# Substitutions in a nanobody against a DUF7480 protein

The target is a DUF7480 domain-containing protein from Enterobacteriaceae.

Target sequence: MFKAPKLWLLSVFLLSGCPGAGDRLTPSETTTVTLVSQNVCFSVPDAQDYWPSIIIIAPRNTPPKERWYREKPALNVKDGQLCLPPSFYTFKTQTPYIVEYVLLPGAKNSSEASRHIVAGFELTNGNIRALALNDSEISR

Starting nanobody, numbered sequentially: QLQLVESGGGLVQAGGSMRLSCAASGTFYLYKMGWHRQAPGKQRELVAKIILSTAIYDDSVKGRFTISRDNTKNTVYLQMNSLKVEDTAVYYCAAAEGIAGSAAYWGQGTQVTVSS

Every structure and binding outcome here is a computed prediction, with no experiment behind it.

## Step 1: D58W/A100Q

Is D58W/A100Q predicted to bind more strongly than the starting design? No, more weakly. W58 rests on target L25 as the aspartate did. In CDR3, Q100 hydrogen-bonds to target R67 and E100 but gives up alanine's packing on V118 and backbone pairing with S139. The pose shifts, perhaps to accommodate the longer side chain.

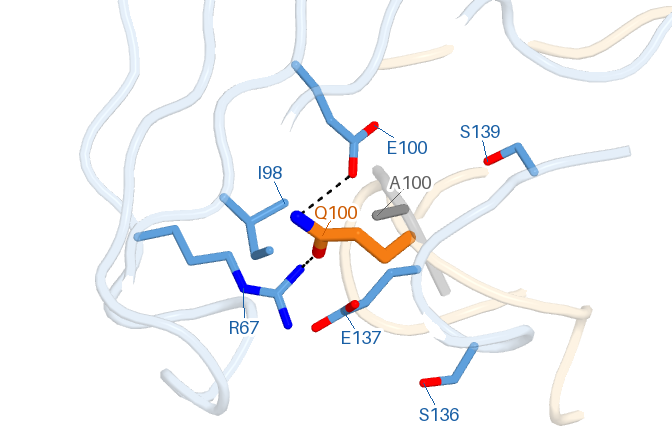
A100Q near target R67 and E100, with the old binder laid onto the new pose (old side chain gray, new orange, target blue). Only one of the repeated predictions is pictured each time, with dashes for its possible hydrogen bonds; the text counts only contacts that most of the models share.

## Step 2: A100Y/G101P

Does A100Y/G101P leave predicted binding intact? No, it impairs it severely, and no reliable complex emerges. Tyrosine may be too large for the spot beside target V118 and I138, and proline may restrict a CDR3 backbone that glycine left flexible.

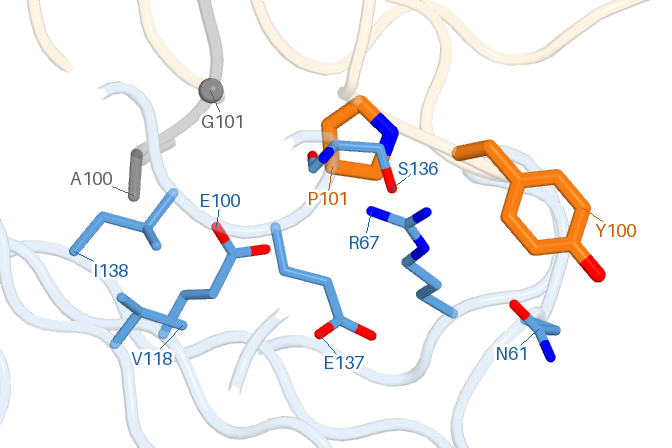
A100Y/G101P laid onto the earlier pose, near target E100, V118 and I138.

## Step 3: Y29F/G98S

Does Y29F/G98S leave predicted binding unchanged? No, it goes up sharply, and this becomes the working design. In CDR1, F29 still lies against target Y69 without tyrosine's hydrogen bond. In CDR3, where glycine only grazed the target, S98 bonds to the backbone of target S136. Serine may also steady the loop, though either substitution could contribute.

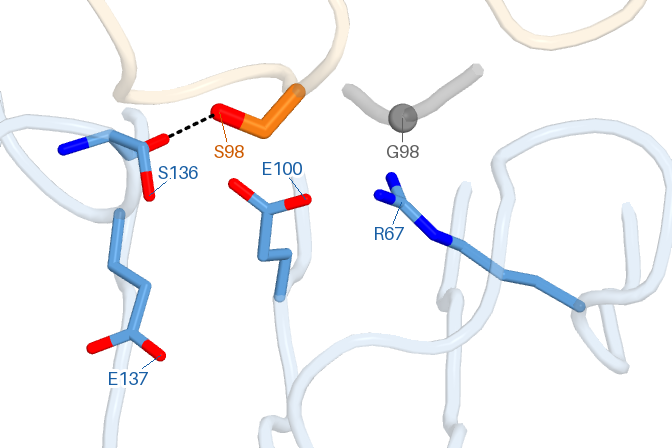
G98S near target R67, E100 and S136.

## Step 4: L52N/A100Q

Does L52N/A100Q strengthen modelled binding? No, it gets much weaker, with no convincing pose. Binder L52 in CDR2 had covered target strand residues I54, Y69 and E71. Polar asparagine probably suits that surface poorly, while glutamine may again crowd binder position 100.

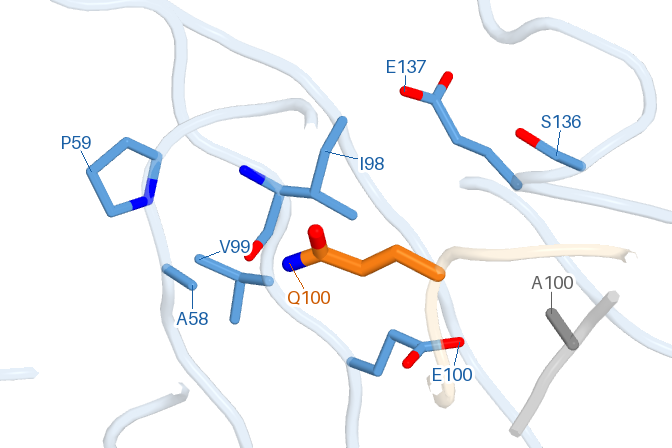
A100Q laid onto the earlier pose, near target I98, E100 and E137.

## Step 5: K49R/L52I

Would K49R/L52I be expected to raise or lower binding? Lower it, most likely. In CDR2, R49 keeps lysine's salt bridge to target D23 and hydrogen bonds to T26 and H116, but stops packing against D23 and L25. I52 meets the same partners as leucine, yet binder I51 and T54 lose target I54. Shape seems to matter even when chemistry is conserved.

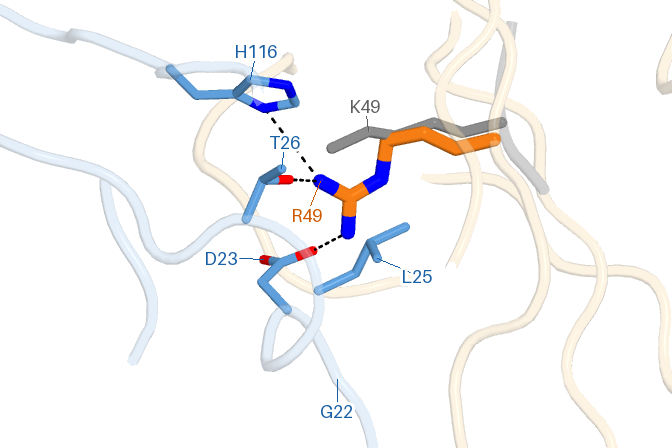
K49R near target D23, T26 and H116.

## Step 6: T54E/I99V

How does T54E/I99V alter the predicted interaction? It diminishes it. In CDR2, E54 keeps target L104 but loses I54. In CDR3, the shorter V99 retains target E100 and H116 but no longer reaches I56 or V102. Thinner hydrophobic cover on these strands is a plausible cause.

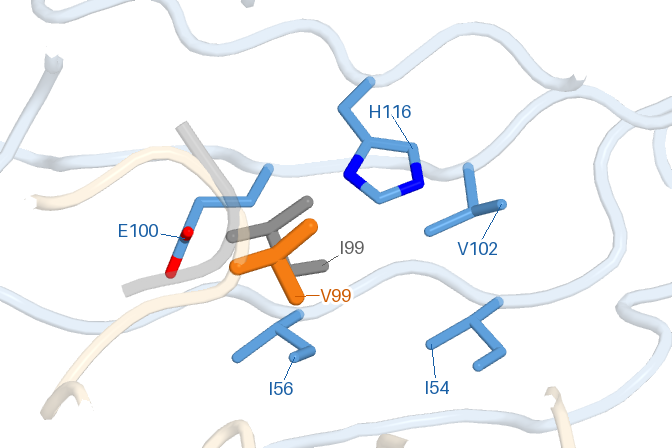
I99V near target I56, V102 and H116.

## Step 7: A55P/A103T

Is A55P/A103T a stronger predicted binder than the working design? Yes, and both substitutions carry forward. Neither position, in CDR2 and CDR3 respectively, holds a steady contact before or after, so the effect is presumably indirect. CDR1 does rearrange: F29 gains the target's helical P64 and K65, Y31 gains target I56, and L30 lets go of target P64, R67 and Y69.

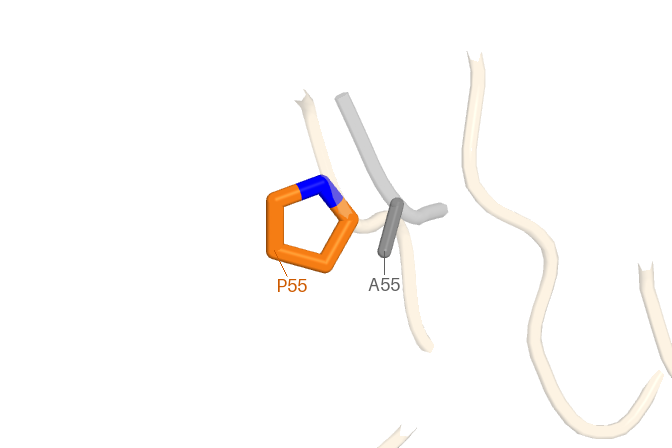
A55P, with no target residue close enough to draw.

## Step 8: I51L/L52A

Does modelled binding survive I51L/L52A intact? No, it suffers badly. Both CDR2 positions now only brush target I54, and A52 loses target Y69. The pose shifts and the recent CDR1 gains disappear. Alanine is probably too small to stand in for leucine.

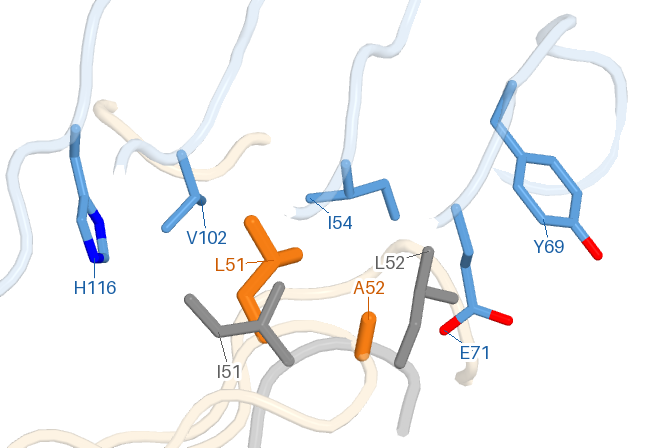
I51L/L52A near target I54, Y69 and E71.

## Step 9: E97R/I99Y

Is predicted binding the same after E97R/I99Y? No, it drops steeply, leaving no dependable pose. Binder E97 had sat against target P64 with a backbone bond to R67, so arginine may bring like charges together. Tyrosine may also overfill the space binder I99 occupied by target I56 and V102.

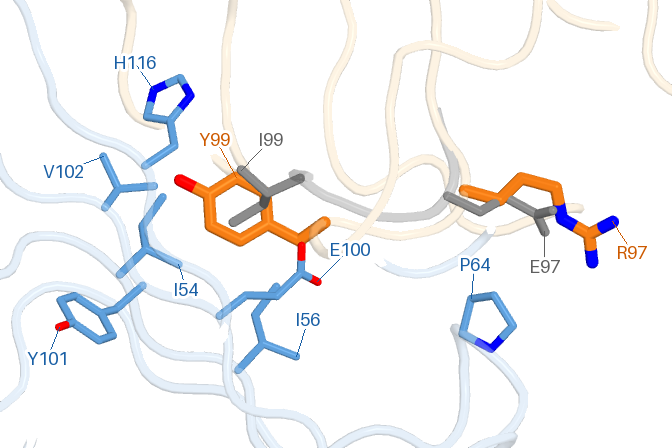
E97R/I99Y laid onto the earlier pose, near target I56, P64 and V102.

## Step 10: Y31F/A100I

Does Y31F/A100I strengthen predicted binding? No, it becomes much weaker. In CDR1, F31 loses tyrosine's hydrogen bond to the backbone of target P64 and its contact with R67. I100 touches more of the target than alanine did, including H116 and I117, but forfeits the backbone pairing with S139. Extra packing apparently cannot repay these losses.

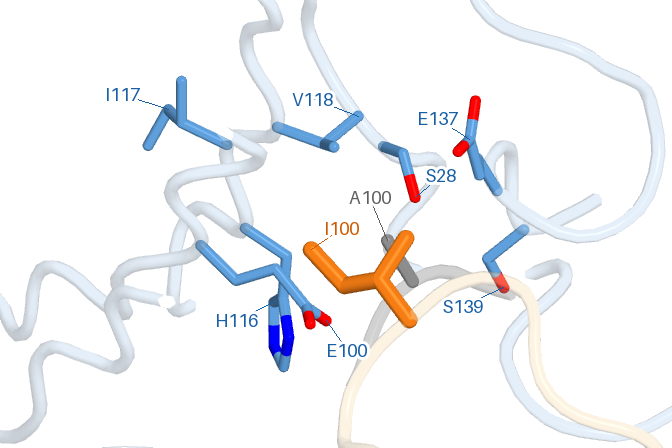
A100I near target H116, V118 and S139.

## Step 11: L52S/T54W

Should we expect L52S/T54W to raise or lower binding? Lower it greatly, and no trustworthy pose is found. Serine removes leucine's hydrophobic bulk from CDR2, while tryptophan may be too big where threonine met target L104.

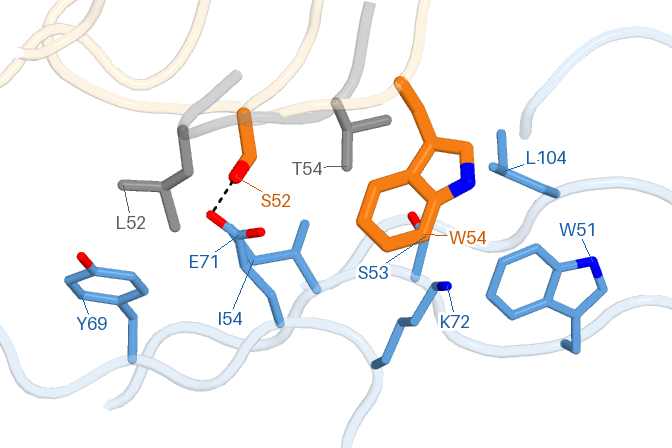
L52S/T54W near target I54, Y69 and L104.

## Step 12: I56Y/A100S

What does I56Y/A100S do to the computed interaction? It weakens it. In CDR2, Y56 keeps isoleucine's contact with target S114, and S100 keeps alanine's contacts while adding a hydrogen bond to target S28. Binder T54 slips off target L104, but otherwise the contacts do little to explain the decline.

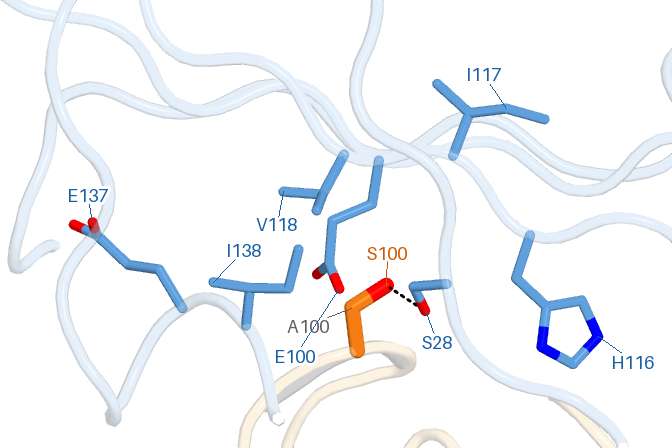
A100S near target S28, E100 and V118.

## Step 13: L52Y/I99V

Is L52Y/I99V predicted to bind more tightly than the working design? No, far more weakly. Y52 keeps leucine's partners, but binder I51 and T54 lose target I54 and L104, possibly displaced by the ring. V99 adds a backbone bond to target H116 yet packs only against V102, again covering less than isoleucine.

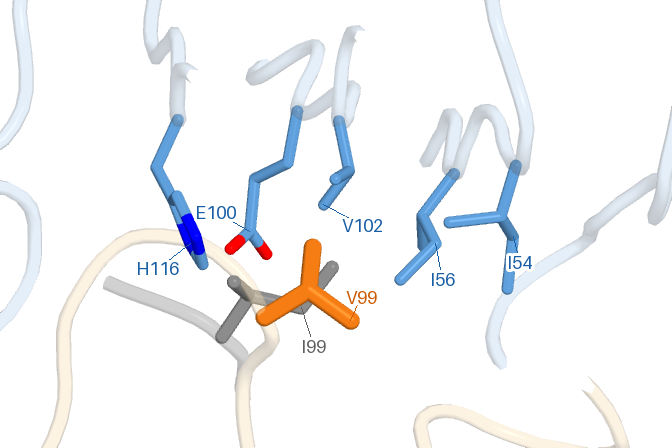
I99V near target I56, E100 and V102.

## Step 14: S98G/A100S

Does S98G/A100S preserve predicted binding? No, it damages it heavily. S100 now bonds to target R67 in place of alanine's links to E100, V118 and S139, and binder S102 loses its backbone pairing with target D135. Binder S98 had only light contact in the working design, but A100S cost less in step 12, with S98 present. That hints at a role in holding the loop's shape.

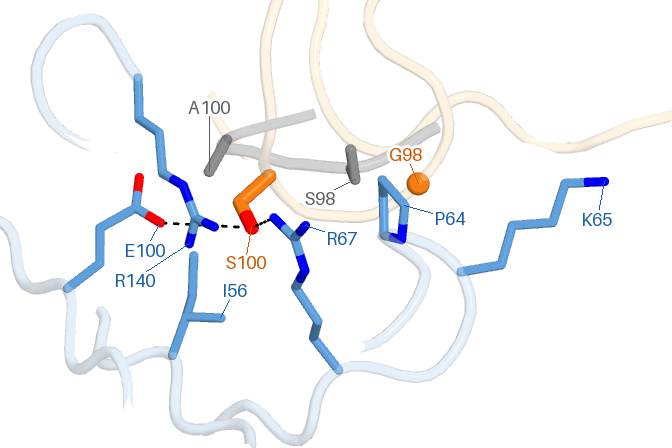
S98G/A100S near target P64, R67 and E100, with the old binder laid onto the new pose.

## Step 15: L52D/S53T

Does L52D/S53T leave modelled binding unchanged? No, it falls a long way, and no credible complex forms. Aspartate would put a negative charge near target E71 and hydrophobic I54. Threonine's extra methyl might also disturb the hydrogen bonds from binder S53 to target E71.

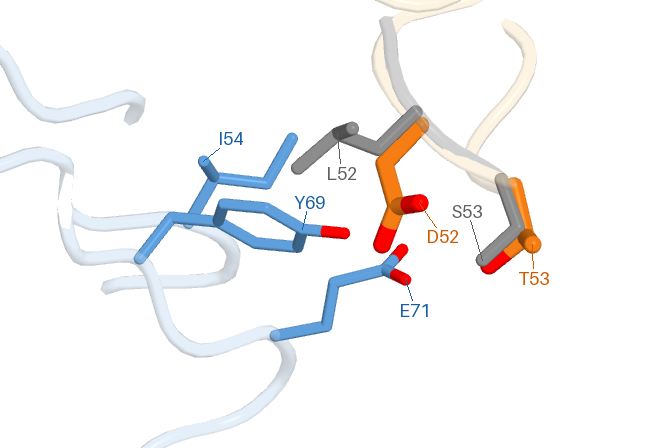
L52D/S53T laid onto the earlier pose, near target I54, Y69 and E71.

## Step 16: S53Y/S98N

Does S53Y/S98N tighten predicted binding? No, it gets far weaker. Y53 keeps the backbone bond to target E71 but loses the one from serine's side chain. That loss may outweigh the new bonds from N98 to target R67 and the S136 backbone, although asparagine could carry its own cost.

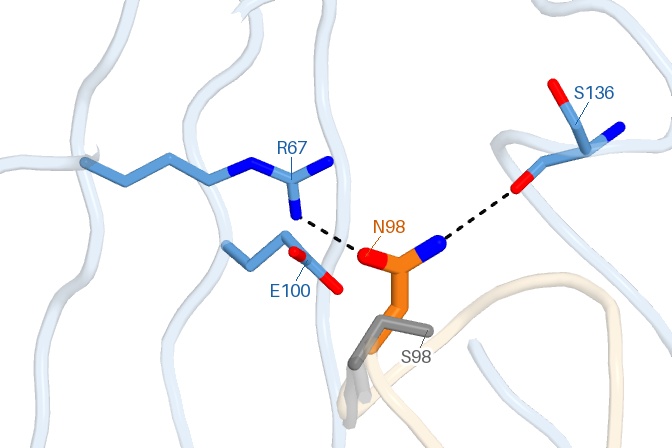
S98N near target R67, E100 and S136.

## Step 17: E97V/A100V

Would E97V/A100V be expected to raise or lower binding? Lower it, by a wide margin. V97 stays against target P64 but loses the backbone bond to R67. V100 packs more broadly than alanine but loses the backbone bonds to target E100 and S139. The branched side chains may hold the CDR3 backbone away from its partners.

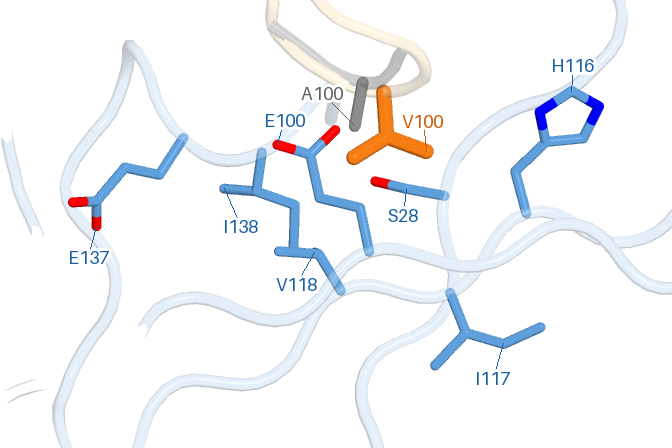
A100V near target S28, E100 and V118.

## The resulting design

The best design is Y29F/A55P/G98S/A103T, from steps 3 and 7. Its interface is modelled with confidence, and its predicted binding is far better than that of the starting nanobody.

Final sequence: QLQLVESGGGLVQAGGSMRLSCAASGTFFLYKMGWHRQAPGKQRELVAKIILSTPIYDDSVKGRFTISRDNTKNTVYLQMNSLKVEDTAVYYCAAAESIAGSTAYWGQGTQVTVSS

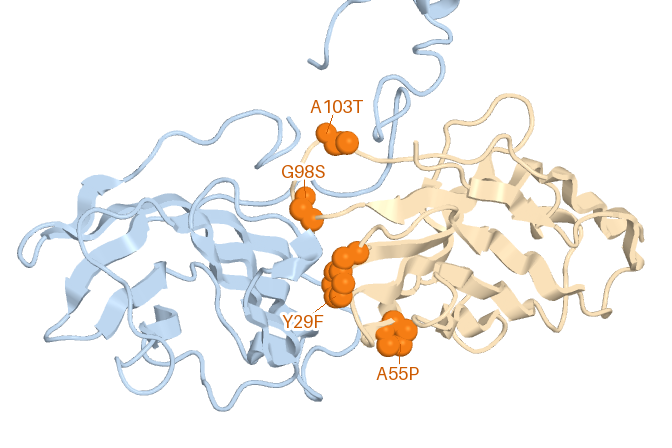
The final complex, with the target pale blue, the binder pale orange and the substituted side chains as orange spheres.

## What this target wants

Substitutions always came in pairs, so preferences at single positions are inferences.

In CDR3, the predictions favor a close-fitting backbone that bonds to target R67, E100, D135 and S139. They favor isoleucine at 99 to cover target I56 and V102, and alanine at 100, where every larger residue tried belongs to a losing variant. Binder E97 and S98 also look worth keeping.

In CDR2, they favor I51 and L52 against target I54, a small hydroxyl at 53 for target E71, and T54 beside target L104. In CDR1, they favor aromatic rings at 29 and 31 around target P64 and Y69, with tyrosine at 31 supplying a hydrogen bond. Binder P55 and T103 help as a pair, without steady contacts of their own.

The predictions discourage polar, charged or differently shaped replacements for binder L52, resizing I99, and trading backbone hydrogen bonds for extra bulk at 100.